# Fitting a nanobody to the helical face of a Roadblock/LAMTOR2 domain

This site asks a binder to cover aromatic and aliphatic side chains while also accommodating the lysines and aspartates right beside them. It lies on the helices of a Roadblock/LAMTOR2 domain-containing protein from Heterotrichida.

Target sequence, possibly one domain of the protein: MASLQQYVENCGRWLDAVTLIISDNNGVEIASWGDKIEDLQLACAIFQSSVDNLGKLTIGKGKSLTLRFGSKILIQQNLNSIYATVVLPVDGSIGKVFTNFEKLEKDLKPLIDLISSREN

Starting nanobody (VHH): QVQLQESGGGLVQAGGSLRLSCAVSGITISDYIMYWYRQAPGKQRELVAIIFVLGPTNYADSAKGRFTISRDNTKNTVYLQMDNLKPEDTAVYYCNAKDSYSDYWGQGTQVTVSS

Predicted starting complex, target first:
């Protein structure tokens, strides 16, 4: 059985990401791959807080946040009980990440469920 | 009625190639993580290859560089191309489809590699 860690590494490479982090609803990292970026856990916490607060709006549930910095692009996605944080180089493909977020969810959910089942 | 039907197995000499097919009905394979497993007599079933919904693939160490998993979503079919076959590849090969709720298996196809 391929591990969640192996999938996250393969996924990060497939998306041409600098860093990929998968976290739970409490902001706790489940798996990550790529370059270590200082303070990225703060960005994960801010996104989770933003999703929680935006859930109070009548327009609907917050799904994604994209921030363009001088040297990097940060994309965060709410995948319904799990969260993905993708860091791309400044010339990376935002579109590739967005068009594939549903597939990412479909892969991650059974992998995470399987790990939880085995540990119980 | 979900059915996974493997085909393409048979007898082949060492160094040869085979292409296994897994024709699927009752589900749409593009929504599932697709697997190939194999089981030799007297051994535990072991993972051979994975193709994820997103597209990345993964292989057991014994298969890397020799086997290639692929899929054709228009034919709802998964493939395992097996090259440079060795006698230790002799096994029944099984196709498997998984999501968070479901775990579907095919009946298997026998691959026999003679020296």
């Amino acid at each position: 059985m391929a591990s969640l860690q192996q999938y996250v590494e393969n996924c990060g490479r497939w998306l041409d990401a600098v860093t990929l982090i998968i976290s739970d609803n409490n902001g706790v990292e489940i798996a990550s791959w790529g370059d270590k970026i200082e303070d990225l856990q703060l960005a994960c916490a801010i996104f989770q807080s933003s999703v929680d607060n935006l859930g109070k709006l009548t327009i609907g549930k917050g799904k994604s946040l994209t921030l363009r910095f001088g040297s990097k692009i940060l994309i965060q996605q709410n995948l319904n009980s799990i969260y993905a944080t993708v860091v791309l180089p400044v010339d990376g493909s935002i579109g590739k990440v967005f068009t594939n977020f549903e597939k990412l969810e479909k892969d991650l959910k059974p992998l995470i469920d399987l790990i939880s089942s085995r540990e119980n | 009625q979900v059915q996974l039907q493997e085909s393409g197995g048979g007898l082949v000499q060492a160094g040869g190639s085979l292409r296994l097919s897994c024709a699927v009905s009752g589900i749409t394979i593009s929504d599932y993580i697709m697997y190939w497993y194999r089981q030799a007599p007297g051994k535990q079933r072991e993972l051979v290859a994975i193709i994820f919904v997103l597209g990345p693939t993964n292989y057991a160490d014994s298969a890397k560089g020799r086997f290639t998993i692929s899929r054709d979503n228009t034919k709802n079919t998964v493939y395992l191309q097996m090259d440079n076959l060795k006698p230790e590849d002799t096994a029944v090969y099984y196709c498997n489809a998984k999501d968070s709720y479901s775990d579907y298996w095919g009946q298997g196809t026998q691959v026999t590699v003679s020296s």

All structures here are computed, and every verdict on binding comes from a predicted interface score, not a measurement. Numbering runs sequentially along each chain, with no antibody scheme applied.

At the start, binder F52, V53, L54 and P56 in CDR2 lie across a surface that includes target Y7, W14, K103 and D107. In CDR1, D31 forms a salt bridge with target K106, and I33 rests against target D107 and P110. Each variant is made from the template, meaning the best nanobody so far.

## CDR1, CDR2 and the surface around target D107

L54P is far inferior to the starting template by the score. The leucine touches target C11, W14, N100 and K103, and its backbone hydrogen-bonds to target D107. With proline, the model finds no reliable placement. Proline lacks a backbone NH and restricts the loop, so it plausibly costs both the hydrogen bond and the packing.

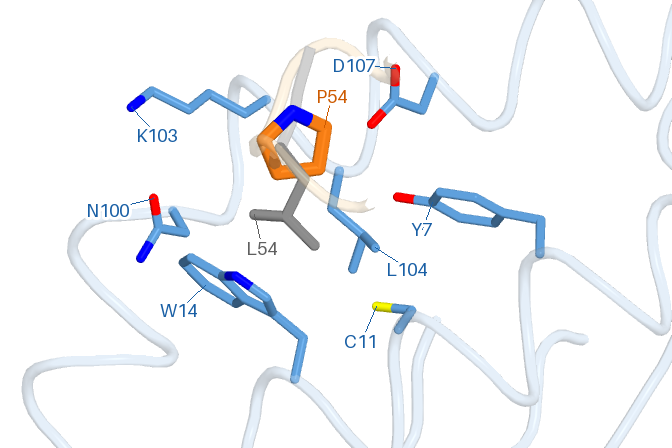
L54P laid onto the template's pose, with the old side chain gray, the new one orange and target residues, including W14, K103 and D107, blue. Throughout, dashed lines are the polar contacts of just the one model drawn; the text goes by what most predictions agree on, which may be fewer bonds.

I33P, in CDR1, is inferior by the score. Proline keeps the isoleucine's contact with target P110 but loses D107, and the pose shifts. Binder D31 trades its salt bridge to target K106 for a backbone hydrogen bond, and contacts with target M1 and A2 disappear. Binder L54 and P56 now reach target Y7, apparently without making up the difference.

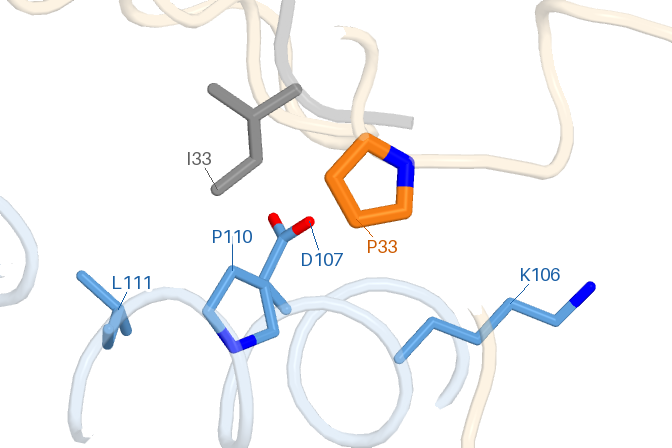
I33P beside target K106, D107, P110 and L111.

The score rates D31S+F52Y+L54H+S100D far inferior. No dependable pose emerges. The variant removes the charge that pairs with target K106 and makes two packing residues in CDR2 more polar, but no single edit can be blamed.

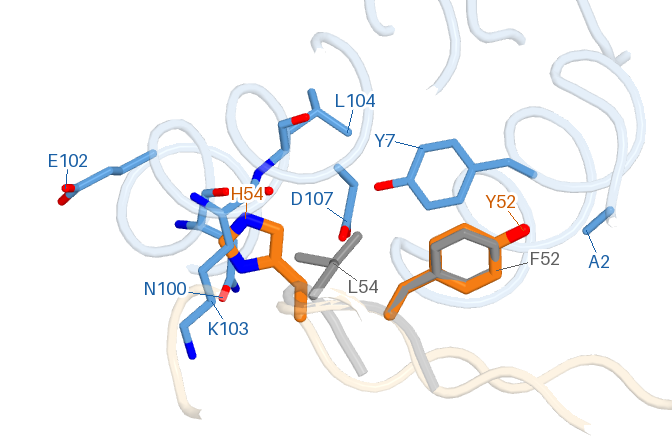
L54H and F52Y laid onto the template's pose, near target Y7, K103 and D107.

I33S+V53I+P56T+S100L is also far inferior by the score, and its placement is uncertain. Hydroxyl groups replace nonpolar surfaces that faced target P110 and W14, which may matter, though the four edits are confounded.

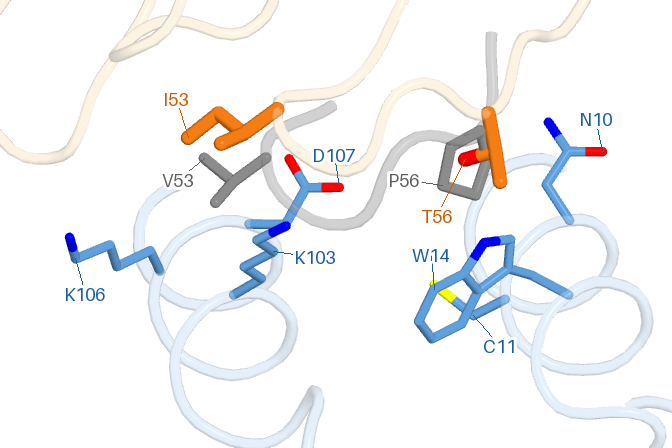
V53I and P56T with target N10, W14, K103 and D107.

F52W is superior by the score and becomes the template. Tryptophan meets the same target residues as phenylalanine, Y7, D107 and L111, while binder N58 gains a hydrogen bond to target N10. The broader indole ring probably covers this largely nonpolar patch more fully.

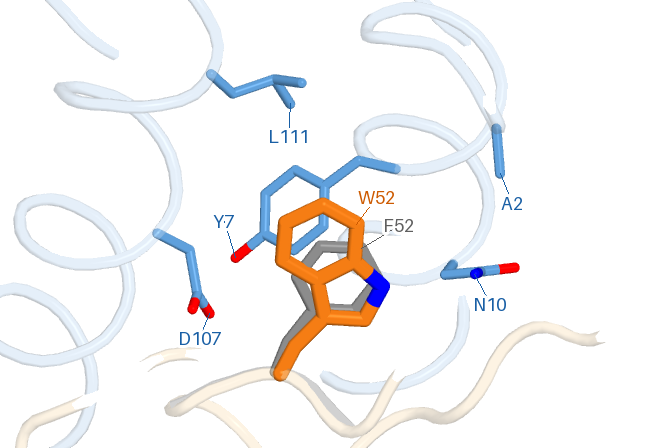
F52W among target Y7, N10, D107 and L111.

V53I comes out about level by the score, so valine stays. Both side chains lie against target K103, K106 and D107, with the same backbone hydrogen bond to D107. The extra carbon finds no new partner.

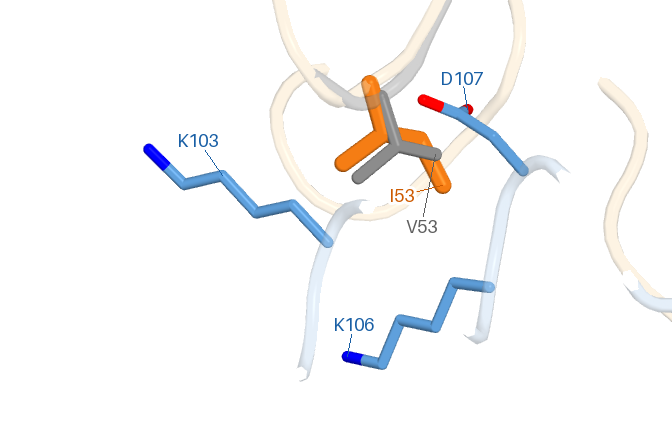
V53I next to target K103, K106 and D107.

With V53A, the design is inferior by the score. Alanine retains the backbone bond but packs only against target K103, giving up K106 and D107. Binder S30 and D31 gain hydrogen bonds and a salt bridge, respectively, to target K103. Those exposed polar links seem to be worth less than valine's cover over the carbon portions of the charged side chains.

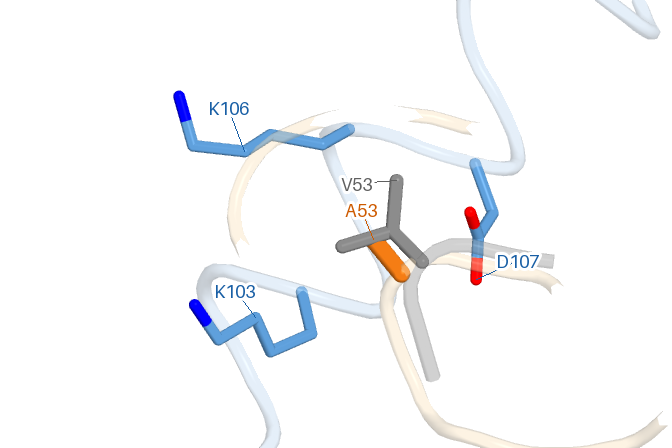
V53A with target K103, K106 and D107.

## The CDR3 edge and the helix carrying target W14

D99V, in CDR3, is far inferior by the score. The aspartate only grazes target P110, yet the valine variant cannot be placed with confidence. The contacts do not explain this; a role in shaping the loop is one possibility.

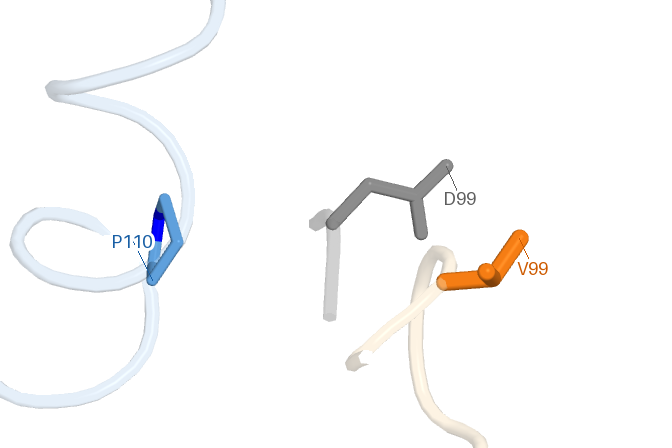
D99V near target P110.

P56L proves superior by the score and joins W52 in the template. Leucine keeps proline's contacts with target N10 and W14 and adds C11. Two hydrogen bonds go, one from the binder's L54 backbone to target W14 and one from binder N58 to target N10. The likely reading is that a better nonpolar fit along this helix outweighs them.

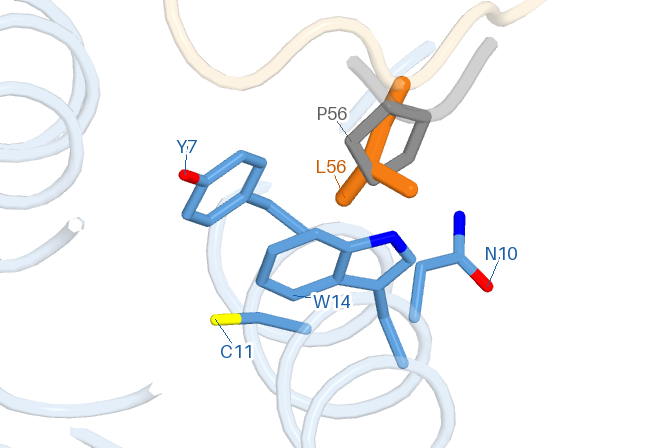
P56L alongside target Y7, N10, C11 and W14.

By the score, I50L+L54Y+N58D+D99E is far inferior. The template's I50 and N58 sit by target A2, and its L54 fits among target W14, N100 and K103. The variant has no trustworthy pose, so crowding by the tyrosine is only one candidate explanation.

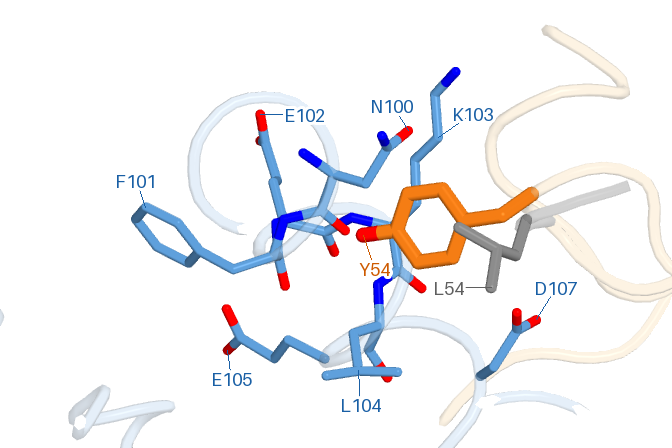
L54Y laid onto the template's pose, near target N100, K103, L104 and D107.

S100L alone is inferior by the score. Serine just brushes target K109, P110 and D113, whereas leucine settles against K109 and P110, and binder N58 loses target A2. Closer packing here does not pay, perhaps because a purely nonpolar side chain offers nothing to the surrounding charges.

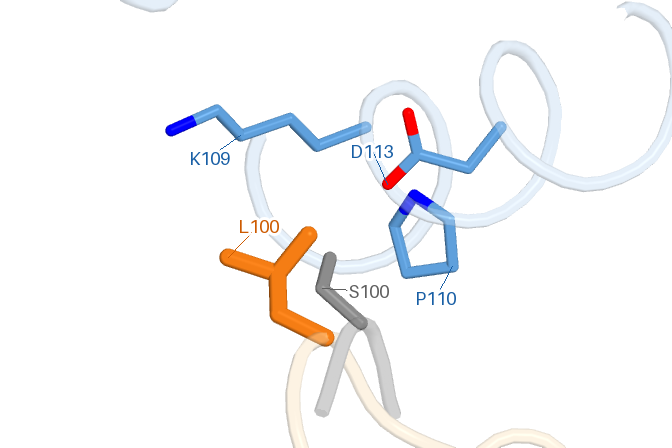
S100L beside target K109, P110 and D113.

D31T+V53L+L56G+D99T is far inferior by the score and yields no convincing complex. It removes the acid facing target K106 and the side chain covering target N10, C11 and W14, and it also replaces binder D99. Any of the four edits could contribute.

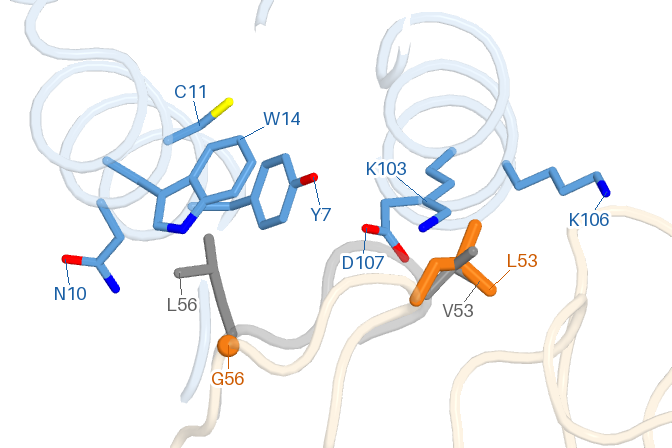
V53L and L56G laid onto the template's pose, with target C11, W14, K103 and K106.

The score puts L56W far below the template, a markedly inferior variant. Tryptophan keeps target N10, C11 and W14 and adds Y7, but neighbouring binder L54 leaves target W14 and meets L104. Although the ring touches more residues, it may be too bulky to share this space comfortably.

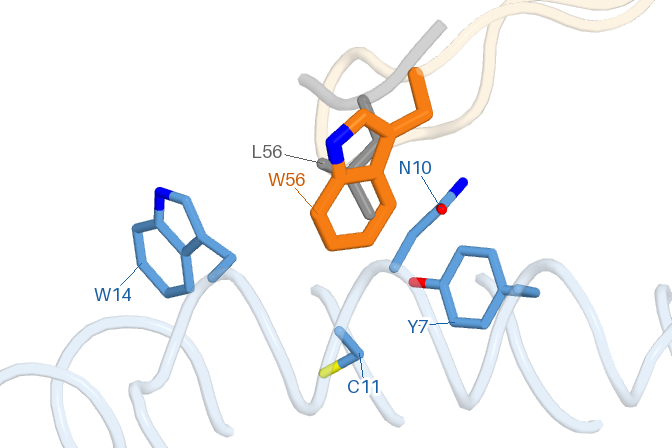
L56W among target Y7, N10, C11 and W14.

## Binder position 52 and the surrounding loops

W52Y is inferior by the score. Tyrosine still meets target D107 and L111 but no longer reaches Y7, and binder framework residue L47 loses target M1. In this template, the smaller ring seems less able to span the two helices.

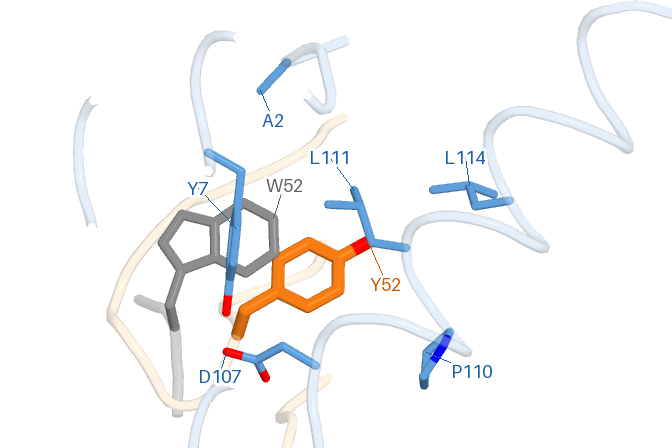
W52Y near target Y7, D107 and L111.

I50R+L54Y+D99T+S100D turns out far inferior by the score. Three edited positions had only glancing contacts, while binder L54 was central. With no credible pose to inspect, the effects of losing that leucine, replacing binder D99 and adding new charges cannot be separated.

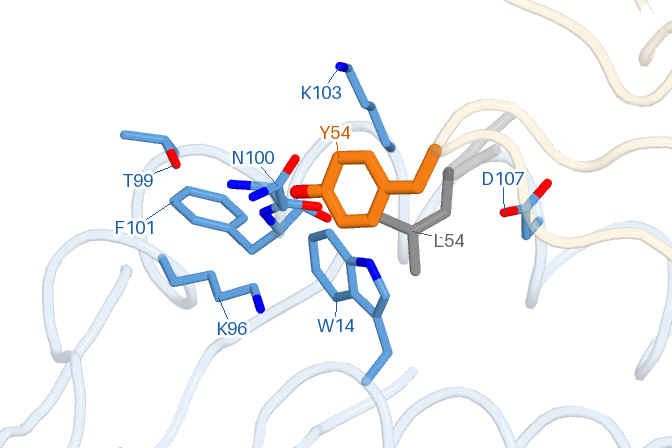
L54Y laid onto the template's pose, beside target W14, N100, K103 and D107.

W52F+V53K+D99S+S100Y is likewise far inferior by the score, and its binding mode is unresolved. It undoes the tryptophan edit and puts a lysine where valine lay against target K103 and K106. Charge repulsion is plausible, but the CDR3 edits may matter as much.

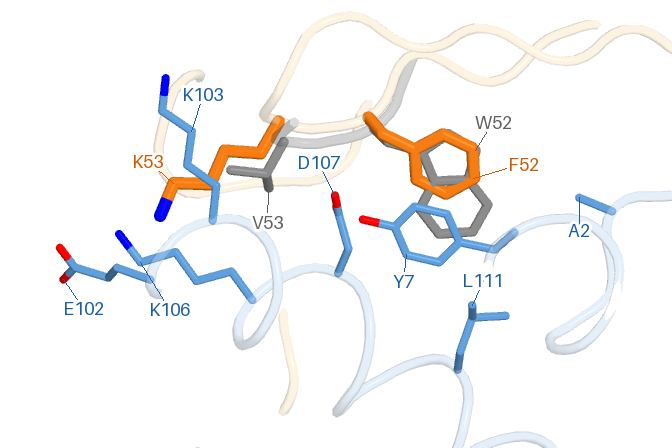
W52F and V53K laid onto the template's pose, near target Y7, K103, K106 and L111.

W52Y+L56I+K98L+S100R is superior by the score, and all four edits enter the template. Binder Y52 now touches target Y7 as well as D107 and L111, and binder I56 adds target Y7 to the leucine's contacts. In CDR3, L98 rests on target P110, where lysine had no steady partner. Binder R100 replaces serine's light touch with a salt bridge to target D113 and packing against target K109, despite their like charges.

Elsewhere, binder I33 gains target L111, binder L54 loses target K103, and contacts with target M1 and A2 drop away. Since W52Y alone is inferior, the other edits presumably compensate for it or change its setting, but none is isolated.

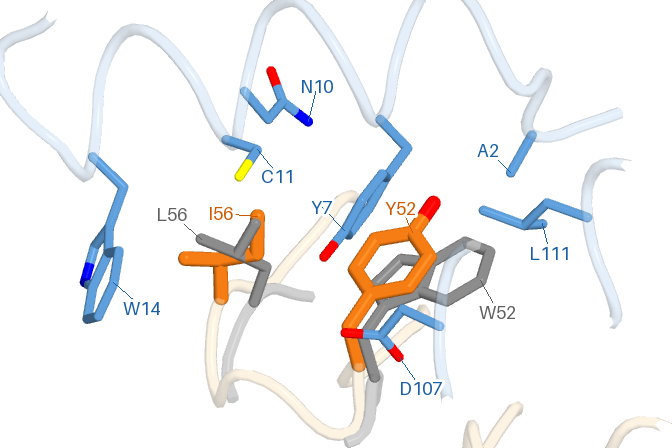
L56I and W52Y with target Y7, C11, W14, D107 and L111.

Y52M+V53Q+L54Y+R100W is far inferior by the score. The nanobody adopts a different pose, with M52 at target D16, Q53 at target W14 and Y54 without a steady partner. Binder W100 occupies roughly the old L54 site and hydrogen-bonds to target Y7 and D107. Its extensive packing apparently cannot replace the CDR2 backbone bonds to target D107 and the salt bridge to target D113.

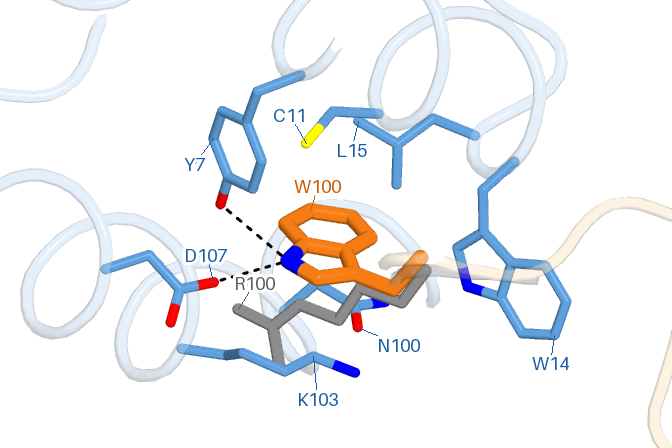
R100W, with the old binder laid onto the new pose, among target Y7, W14, N100 and D107.

## What this target wants

The best design overall is the starting nanobody with F52Y+P56I+K98L+S100R. It is far superior to the start by the score, and its interface is predicted with confidence.

Final sequence: QVQLQESGGGLVQAGGSLRLSCAVSGITISDYIMYWYRQAPGKQRELVAIIYVLGITNYADSAKGRFTISRDNTKNTVYLQMDNLKPEDTAVYYCNALDRYSDYWGQGTQVTVSS

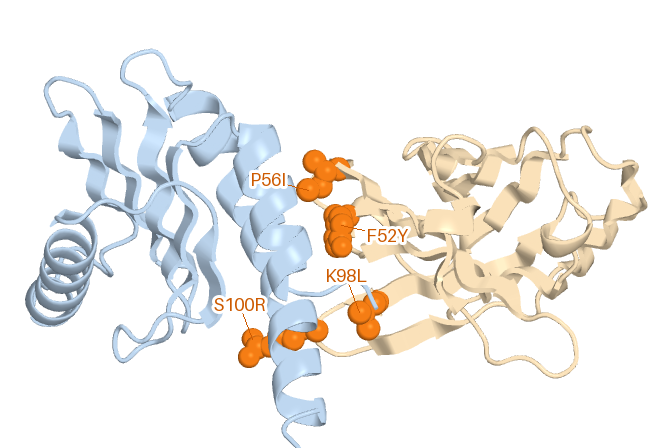
The whole final complex, target pale blue and binder pale orange, with the side chains changed by F52Y+P56I+K98L+S100R as orange spheres.

The predictions favor an interface carried by CDR2, with the backbone of binder positions 53 and 54 hydrogen-bonded to target D107. Position 53 suits valine or isoleucine, and 54 is best left as leucine, although only proline is tested there alone. Position 52 suits an aromatic ring spanning target Y7 and L111: tryptophan leads among single edits, while tyrosine works in the final combination. Position 56 favors a medium-sized branched aliphatic side chain against target C11 and W14.

Around that core, the favored design keeps binder D31 paired with target K106 and retains binder I33 and D99. It also sets binder L98 on target P110 and binder R100 opposite target D113, edits supported only as part of a group. The predictions argue against proline at binder position 33 or 54, alanine at 53, tryptophan at 56, valine at 99 and leucine at 100.